# Antibody variants against a staphylococcal YolD-like protein

Our target was a YolD-like family protein from Staphylococcus pseudintermedius.

Target sequence: MPEQYEMIKQYEENQNKIDKPLLSEEQIQDVNQKLQYVVYNNIYITVKYWRNGYMHTIKGYIKTIDELNQEIQLTNERSTDSIWLPFDCLYDIKI

The binder was an antibody Fv, with this starting sequence: VH: QVQLVQSGAEVKKPGASVKVSCKAFGYDFKYYQLHWVRQAPGQGLEWVGWINPEDDKTNYAQKFQGRVTMTRDTSISTAYMELSRLRSDDTAVYYCARFTIFLLIIDIWGQGTMVTVSS VL: DIQMTQSPSSVSASVGDRVTIACRASESIGLNLNWYQQRPGKAPQLLIYAAILLFSGVPSRFSGSGSGTDFTLTINSLQPEDFATYYCQQTTIKSSTFGGGTKLEIK

Predicted complex (target, then binder):
């Protein structure tokens, strides 16, 4: 039955999910220092982040820091698309 | 709207204790550190310490170690600062303030609570 | 512990003037410096963070510069509402230190 197959598939996917990584103080400071440097120099970066149980990687420039909502806006190299990433989901920034 | 609302002014005698409350509105209270900063009349800002409402972890300025206790009640989104063995030089306005750990900023301040210590 | 020294302690200026305020850290703090404005009888408000980044809603006449140990807040073309006391702040995840403040008064 197609419905049972989809339920089994969903169950297996949920078993592979991970909780949001807990960053150490050192890791949080590293992310903070890199954010400052990247914004100051307008650098194309790779961001590793957690979303809905999985780790993801995306590349872009930081277009906006939203201090009130605690998130960054990344735009792709051509500035044709963007994504918002909450600070508490950021794991690592590669320059 | 995001805001912090503090308890009213207090008048205390030397040797007593004071407990100031700070209630958070408009954001998820447990996911931001809450800092306490005081200001004596005509003087500058002095950092007292912080509490993390999620895990109840605290850190105090060395000057206040042993005299200050910061607590919270997440069910009512409220933080507290208690200062004991009060002296006249503890007379100040006490602010609570929201701190964001990824930007290392205080972005929202309470209105302040005047604590007057006099004999 | 890190010491933060602000200078001058006060400055008199007129509307339209350009004013600079200095902050010095006792050891290198990189870019971890914030600037706050406090109007009389009010709580402080953030102006600049990470030494140079303008907080949302802050007028562009405010700017920050510096890194390491020496930092400057600049106010171009002073407005009447800019007469206030200004504080620098060094901060980490663990602790914070404010400078002594600079009172900006109308001449």
């Amino acid at each position: 039955m197609p419905e049972q197959y989809e339920m089994i598939k969903q169950y297996e996917e949920n078993q592979n999910k991970i909780d949001k990584p807990l960053l150490s103080e050192e890791q949080i400071q590293d992310v903070n220092q890199k954010l400052q440097y990247v914004v100051y120099n307008n650098i194309y970066i790779t961001v590793k982040y957690w979303r809905n149980g999985y780790m993801h990687t995306i590349k872009g420039y930081i277009k906006t820091i939203d201090e009130l909502n605690q998130e960054i806006q990344l735009t792709n190299e051509r500035s044709t698309d963007s994504i918002w990433l909450p600070f508490d989901c950021l794991y690592d920034i590669k320059i | 709207q995001v805001q912090l609302v503090q308890s009213g002014a207090e008048v205390k005698k030397p040797g007593a204790s004071v407990k100031v409350s700070c209630k958070a509105f408009g954001y998820d209270f447990k996911y931001y550190q809450l800092h306490w900063v005081r200001q004596a009349p005509g003087q500058g800002l002095e950092w007292v310490g912080w509490i993390n409402p999620e895990d109840d972890k605290t850190n105090y300025a060395q000057k206040f170690q042993g005299r200050v206790t910061m607590t919270r009640d997440t069910s009512i989104s409220t933080a507290y600062m208690e200062l004991s063995r009060l002296r006249s030089d503890d007379t100040a306005v006490y602010y609570c303030a929201r701190f964001t750990i990824f930007l290392l900023i205080i972005d929202i301040w309470g209105q302040g609570t005047m604590v007057t210590v006099s004999s | 512990d890190i010491q933060m020294t602000q200078s001058p302690s006060s400055v008199s200026a007129s509307v339209g003037d350009r004013v600079t305020i200095a902050c010095r850290a006792s050891e290198s703090i990189g870019l971890n410096l914030n600037w706050y404005q406090q109007r009389p009888g009010k709580a402080p408000q953030l102006l600049i963070y990470a030494a140079i980044l303008l907080f949302s809603g802050v007028p562009s006449r405010f700017s920050g510069s510096g890194s390491g140990t020496d930092f400057t807040l600049t106010i171009n073309s002073l407005q009447p509402e800019d007469f206030a006391t200004y504080y620098c702040q060094q901060t980490t995840i663990k602790s914070s230190t404010f400078g002594g403040g600079t009172k900006l008064e109308i001449k």

Much of the site lay along a helical stretch of the target from Glu25 to Tyr40, mixing hydrophobic side chains with the amides of Gln29, Asn32 and Gln36. Phe87 and Asp88, also helical, joined them, as did the strand residues Ile65 and Gln70 and the loop residues Leu23 and Glu67.

Let us walk through a ranked series of mutants, each compared with its parent, the best design up to that point. All structures and binding effects were computed, so please take none of them as experimental findings. Residues were numbered sequentially along each chain, without an antibody numbering scheme.

## 1. Serine in place of heavy Leu103

Swapped into the starting design, serine in place of heavy Leu103 severely impaired predicted binding. This CDR-H3 leucine had rested against the target's Ile65, Glu67 and Phe87. The mutant could not be placed reliably on the target, but a small polar side chain was plausibly poor cover for that largely hydrophobic patch.

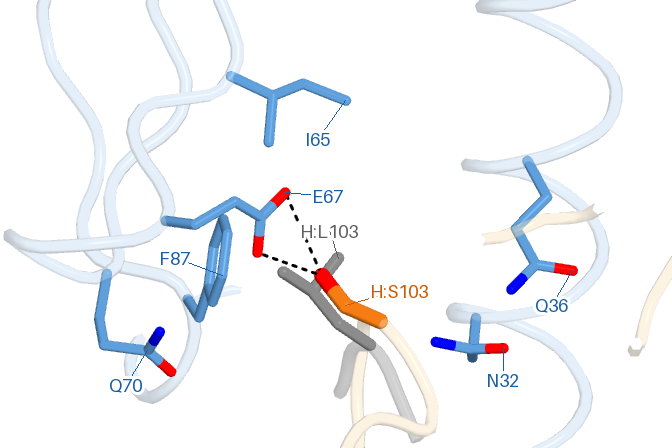
Serine (orange) in place of heavy Leu103 (gray), with target residues in blue, including Ile65, Glu67 and Phe87. These views use one predicted model apiece and draw its polar contacts as dashes; the description keeps to bonds found in a majority of the models.

## 2. Tyrosine in place of heavy Phe102

With tyrosine in place of heavy Phe102, the target was predicted to be engaged about as well as by the parent, which we kept. The new CDR-H3 ring still met the target's Ile28, Phe87 and Asp88, and its backbone still hydrogen-bonded to Asn32, although packing against Leu23 and Val31 was lost. An aromatic ring apparently preserved enough of the fit.

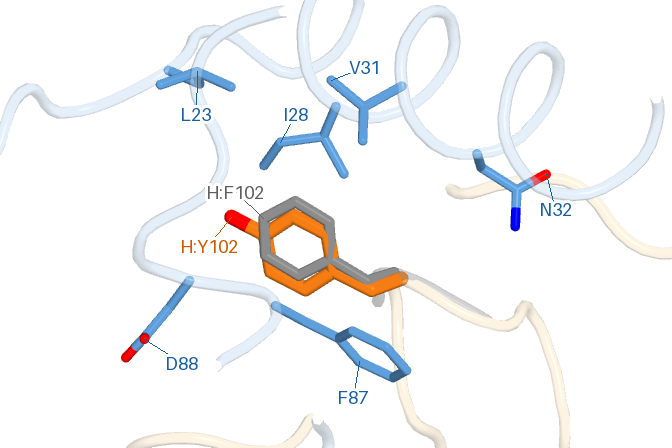
Tyrosine in place of heavy Phe102, with target Leu23, Ile28, Val31, Asn32, Phe87 and Asp88.

## 3. Phenylalanine in place of heavy Leu104

The modelled interaction benefited from phenylalanine in place of heavy Leu104. In CDR-H3, the leucine had lain against only the target's Asn32, whereas the ring also reached Ile28 and Gln29. Covering more of the helix seemingly outweighed a lost contact between heavy Phe102 and target Asp88. This mutant became the parent.

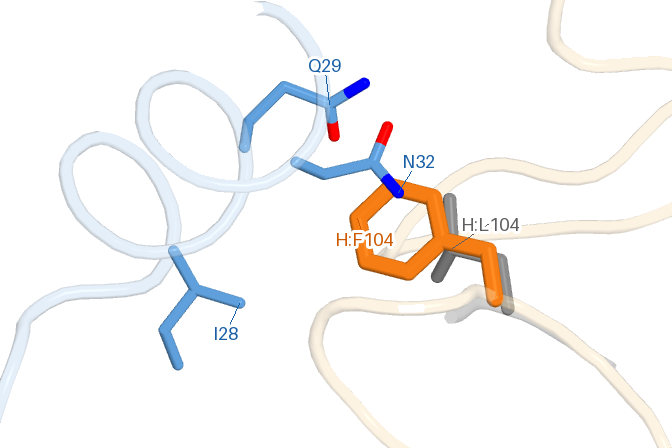
Phenylalanine in place of heavy Leu104, with target Ile28, Gln29 and Asn32.

## 4. Phenylalanine in place of light Ile52

Phenylalanine in place of light Ile52 was predicted to leave the antibody binding far more tightly. The CDR-L2 isoleucine had touched the target's Tyr40, and phenylalanine spanned both Val39 and Tyr40. A broad aromatic face likely suited these hydrophobic neighbors better than a short branched chain. We carried it forward alongside heavy Phe104.

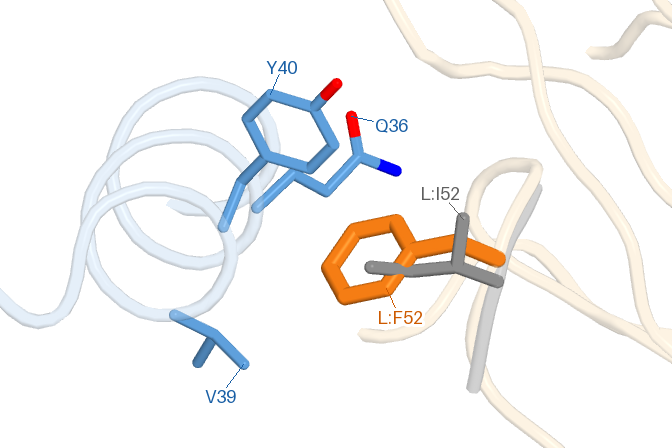
Phenylalanine in place of light Ile52, with target Gln36, Val39 and Tyr40.

## 5. Arginine in place of heavy Thr100

Introduced into that parent, arginine in place of heavy Thr100 impaired computed binding. This CDR-H3 position stayed against target Gln70 and gained a hydrogen bond to the backbone of target Glu67, but heavy Tyr32 lost its packing with Gln70. Perhaps accommodating the long, charged chain cost more than the bond returned. Threonine stayed.

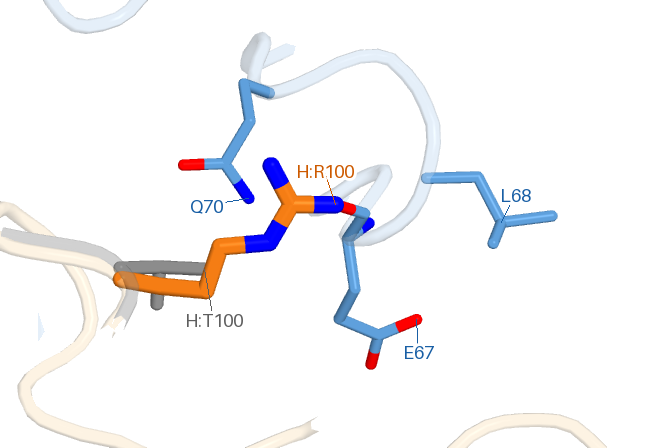
Arginine in place of heavy Thr100, with target Glu67, Leu68 and Gln70.

## 6. Phenylalanine in place of heavy Trp50

With phenylalanine in place of heavy Trp50, predicted engagement roughly matched the parent's. The CDR-H2 tryptophan had only grazed the target's Glu25. Phenylalanine made no lasting contact, while light Lys94 gained packing against that glutamate. So peripheral a position probably had little to lose, and we kept the parent.

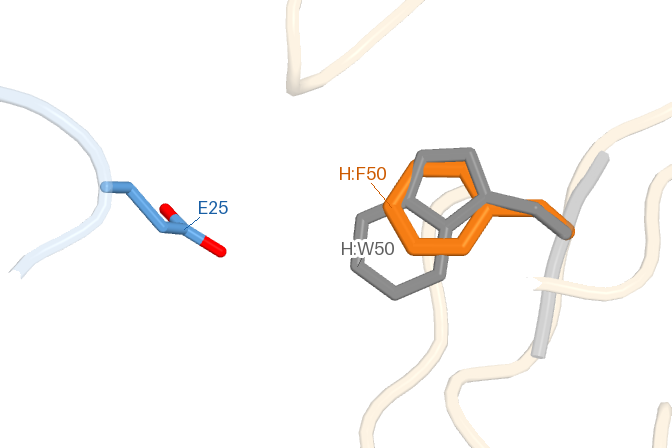
Phenylalanine in place of heavy Trp50, with target Glu25.

## 7. Serine in place of light Asn32

The computed interaction benefited from serine in place of light Asn32. Both versions of this CDR-L1 residue hydrogen-bonded to the target's Gln36, so the contacts alone did not explain the gain. Possibly the smaller side chain made the bond with less crowding. Serine joined the two phenylalanines in the new parent.

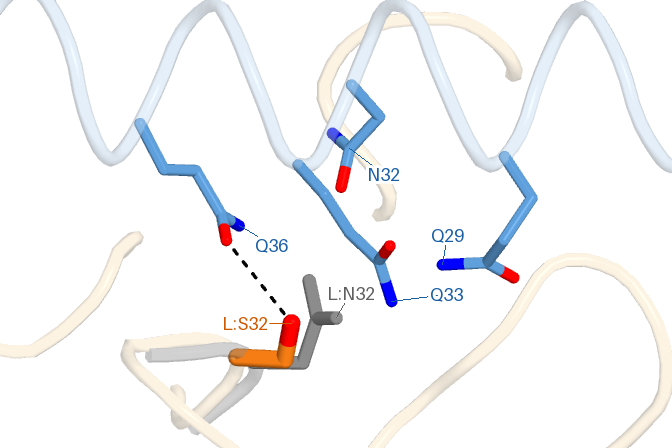
Serine in place of light Asn32, with target Gln29, Asn32, Gln33 and Gln36.

## 8. Leucine in place of light Ile93

Leucine in place of light Ile93 was expected to leave the antibody binding less tightly. In the parent, this CDR-L3 residue leaned on target Glu25 and hydrogen-bonded through its backbone to target Gln29. Leucine touched Glu25 and Ile28 but lacked the bond, and heavy Ile101 lost its own contact with Ile28. Moving the side chain's branch point may have unsettled the local fit, and isoleucine remained.

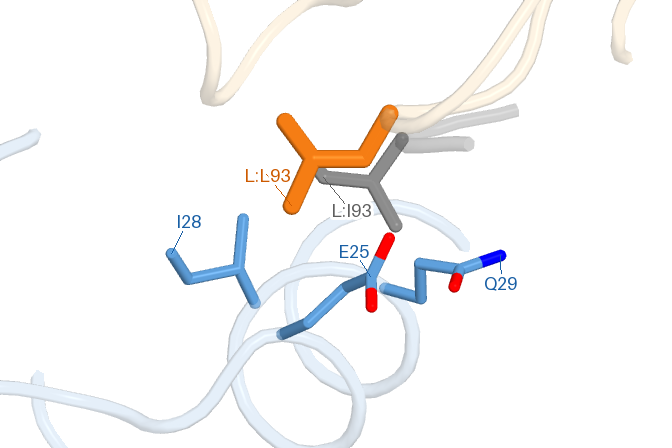
Leucine in place of light Ile93, with target Glu25, Ile28 and Gln29.

## 9. Aspartate in place of light Leu53

Put into the parent, aspartate in place of light Leu53 sharply reduced predicted binding. The CDR-L2 leucine had merely brushed the target's Val39 and Ile65, yet the mutant gave no trustworthy bound structure and was dropped. Even a faint contact may have mattered here, since a charge beside hydrophobic groups can lose water without gaining a partner.

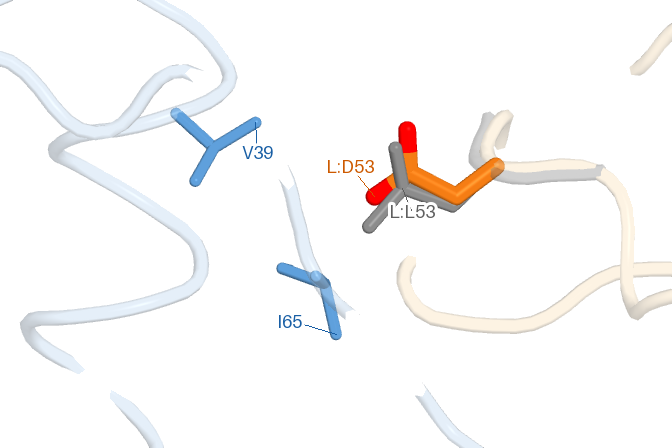
Aspartate in place of light Leu53, overlaid on the parent's pose, with target Val39 and Ile65.

## 10. Isoleucine in place of light Thr92

With isoleucine in place of light Thr92, the target was engaged less well in the model. Either residue at this CDR-L3 position only skimmed target Gln29, but heavy Phe102 lost contact with target Val31 in the mutant. The cost may therefore have been indirect, by a route the contacts did not reveal. We kept threonine.

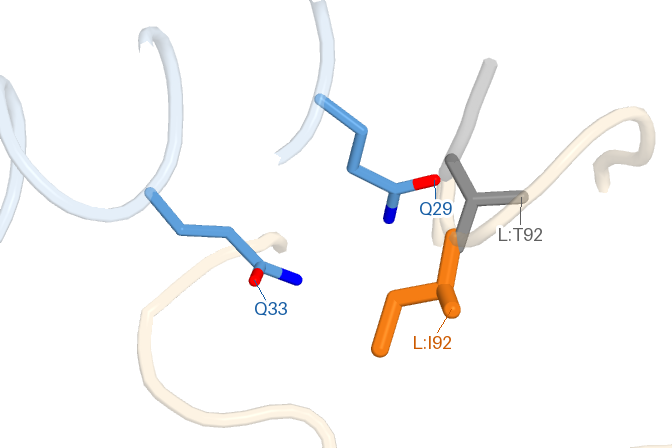
Isoleucine in place of light Thr92, with target Gln29 and Gln33.

## 11. Glutamate in place of light Phe52

The predicted interaction suffered greatly with glutamate in place of light Phe52. The ring had covered the target's Val39 and Tyr40, and without it no dependable binding arrangement emerged. Notice the order at this position: phenylalanine beat both isoleucine and glutamate, suggesting a preference for a large nonpolar surface. Phenylalanine stayed.

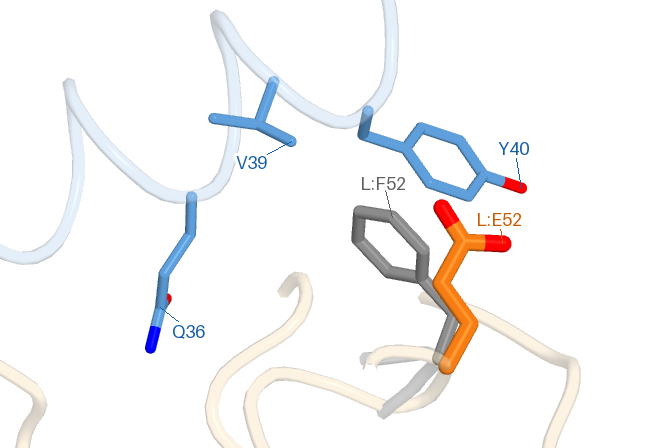
Glutamate in place of light Phe52, overlaid on the parent's pose, with target Gln36, Val39 and Tyr40.

## 12. Arginine in place of light Ser56

Arginine in place of light Ser56 was predicted to leave binding about as tight as before. The CDR-L2 serine had hydrogen-bonded to target Glu67. You might have expected a salt bridge from arginine, but it settled against target Leu68 instead. The exchange appeared roughly even, and the parent stood.

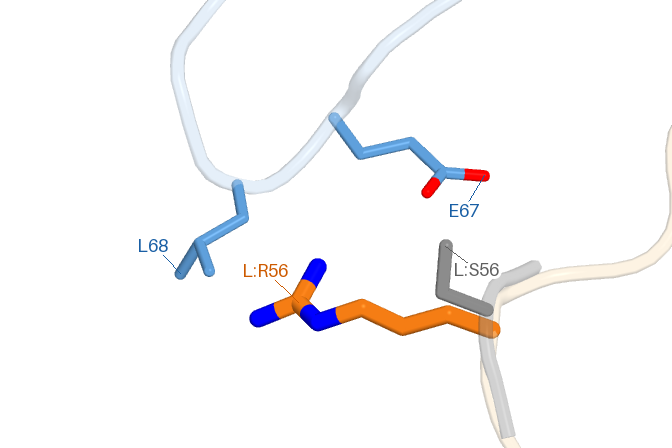
Arginine in place of light Ser56, with target Glu67 and Leu68.

## 13. Asparagine in place of heavy Phe102

Swapped into the parent, asparagine in place of heavy Phe102 weakened modelled binding. The backbone bond to target Asn32 and the contact with Phe87 survived, but packing against Leu23, Ile28, Val31 and Asp88 disappeared. Unlike tyrosine, the small amide presumably could not fill this mostly hydrophobic space, and it was not kept.

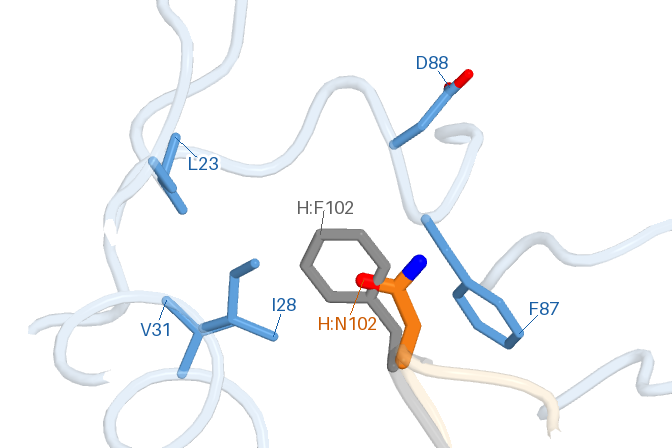
Asparagine in place of heavy Phe102, with target Leu23, Ile28, Val31, Phe87 and Asp88.

## 14. Glutamate in place of heavy Phe104

With glutamate in place of heavy Phe104, predicted engagement fell far below the parent's. Glutamate traded the ring's packing along target Ile28, Gln29 and Asn32 for a hydrogen bond to Asn32. Meanwhile, heavy Phe102 lost its contact with target Leu23 and its backbone bond to Asn32, and light Ser32 lost its bond to target Gln36. The ring, which we retained, seemed to support its neighbors too.

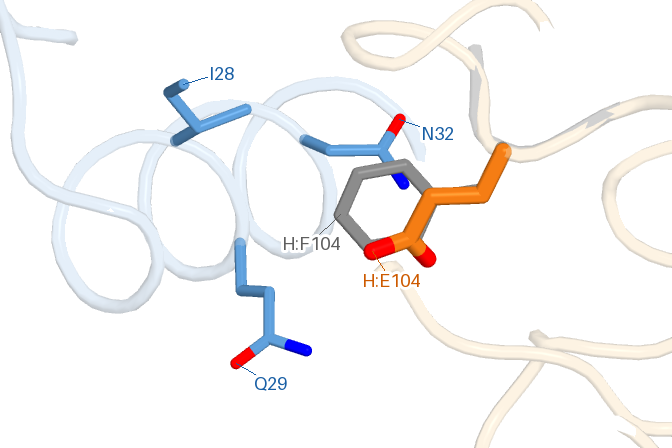
Glutamate in place of heavy Phe104, with target Ile28, Gln29 and Asn32.

## 15. Asparagine in place of light Ser56

The computed interaction was essentially unaffected by asparagine in place of light Ser56. Like arginine, it gave up the bond to target Glu67 and touched Leu68, while light Leu53 gained packing against target Val39. Serine's hydrogen bond again looked replaceable, though we stayed with the parent.

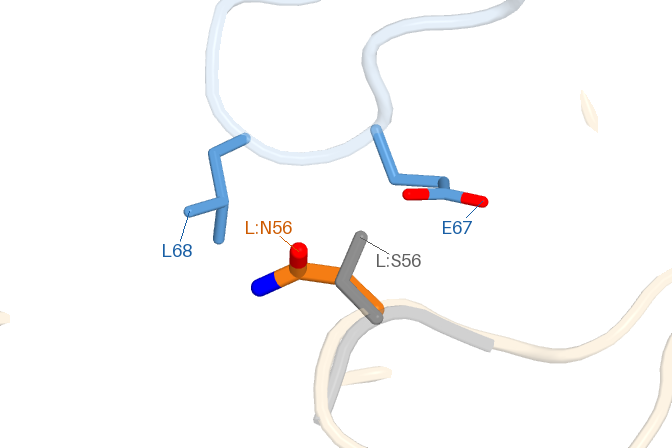
Asparagine in place of light Ser56, with target Glu67 and Leu68.

## 16. Lysine in place of heavy Phe102

Lysine in place of heavy Phe102 was expected to leave the antibody binding less tightly. It kept the backbone bond to target Asn32 and the packing with Phe87, and added hydrogen bonds to the target backbone at Phe87 and Leu90. These apparently could not repay the lost contacts with Leu23, Ile28, Val31 and Asp88. The ring remained.

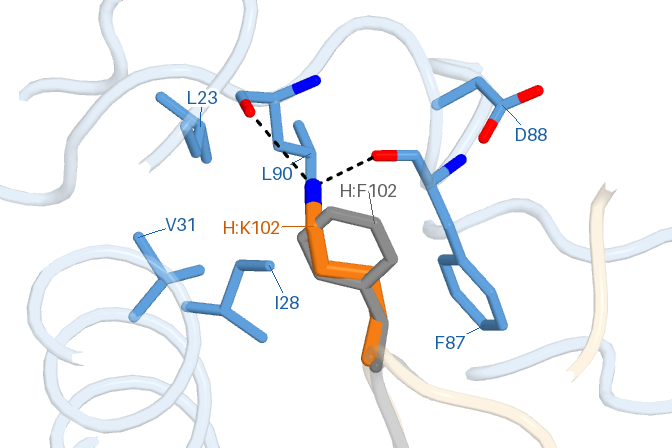
Lysine in place of heavy Phe102, with target Leu23, Ile28, Val31, Phe87, Asp88 and Leu90.

## 17. Isoleucine in place of light Leu31

Introduced into the parent, isoleucine in place of light Leu31 greatly impaired predicted binding. Both isomers at this CDR-L1 position lay against the target's Gln36 and Tyr40. Elsewhere, heavy Phe104 lost target Ile28, while light Leu53 gained packing with target Val39. Branching nearer the backbone may have shifted the fit, but these modest changes did not explain so large a drop. We kept leucine.

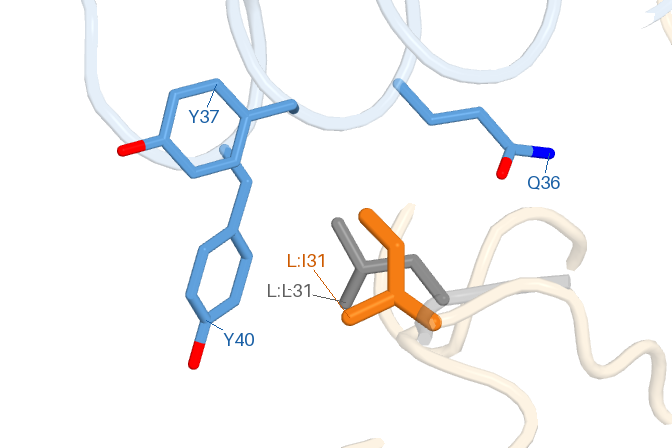
Isoleucine in place of light Leu31, with target Gln36, Tyr37 and Tyr40.

## 18. Histidine in place of light Ser32

With histidine in place of light Ser32, the target was predicted to be engaged far less well. Histidine preserved the bond to target Gln36, added another to target Asn32 and touched Gln33, but heavy Lys57 lost its salt bridge to target Glu25. Serine had now outranked both asparagine and histidine, suggesting that small size mattered more than extra contacts. The parent stood.

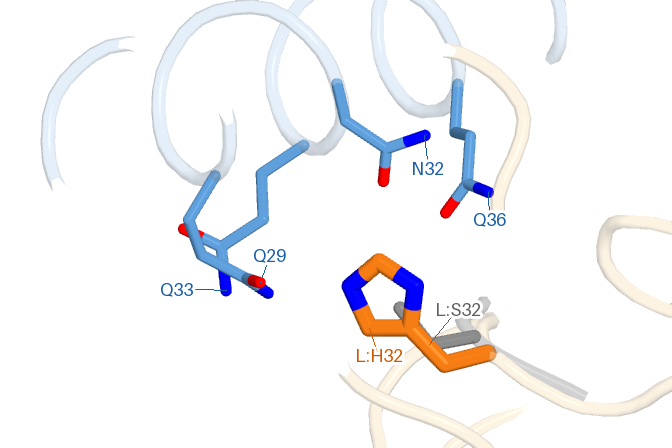
Histidine in place of light Ser32, with target Gln29, Asn32, Gln33 and Gln36.

## What this target wanted from a binder

The best design overall was mutant 7, with phenylalanine in place of heavy Leu104, phenylalanine in place of light Ile52 and serine in place of light Asn32. Its predicted binding was far better than the starting design's, and its interface was modelled with confidence.

Final sequence: VH: QVQLVQSGAEVKKPGASVKVSCKAFGYDFKYYQLHWVRQAPGQGLEWVGWINPEDDKTNYAQKFQGRVTMTRDTSISTAYMELSRLRSDDTAVYYCARFTIFLFIIDIWGQGTMVTVSS VL: DIQMTQSPSSVSASVGDRVTIACRASESIGLSLNWYQQRPGKAPQLLIYAAFLLFSGVPSRFSGSGSGTDFTLTINSLQPEDFATYYCQQTTIKSSTFGGGTKLEIK

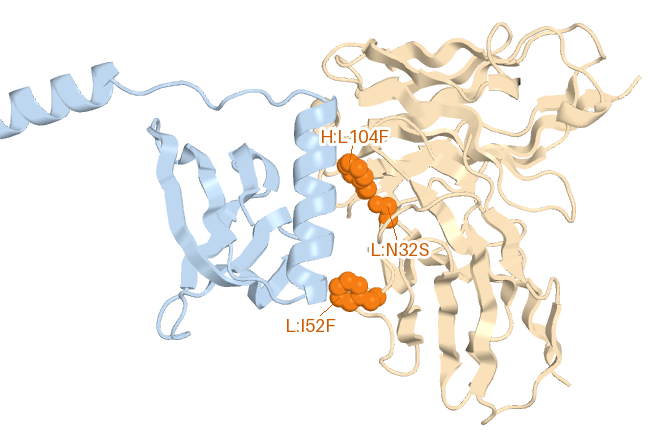
The whole final complex, with the target pale blue, the binder pale orange and side chains differing from the start as orange spheres.

So what should you take away? The predictions favored a hydrophobic core in heavy CDR-H3: an aromatic ring at 102 against target Ile28 and Phe87, leucine at 103 against Ile65 and Phe87, and phenylalanine at 104 along Ile28, Gln29 and Asn32.

On the light chain, they favored phenylalanine at 52 over target Val39 and Tyr40, leucines at 31 and 53, isoleucine at 93, and a small hydrogen-bonding residue at 32 facing target Gln36. Heavy Lys57 and light Lys94 formed salt bridges with target Glu25, though neither was varied. Light 56 and heavy 50 tolerated the replacements tried.

The predictions argued against charged or small polar residues at the hydrophobic positions, and against the bulkier side chains tried at light 32, light 92 and heavy 100. Even exchanging leucine and isoleucine was costly at light 31 and 93. And wherever a mutant gave up an aromatic ring's packing for new hydrogen bonds, the predictions favored the ring.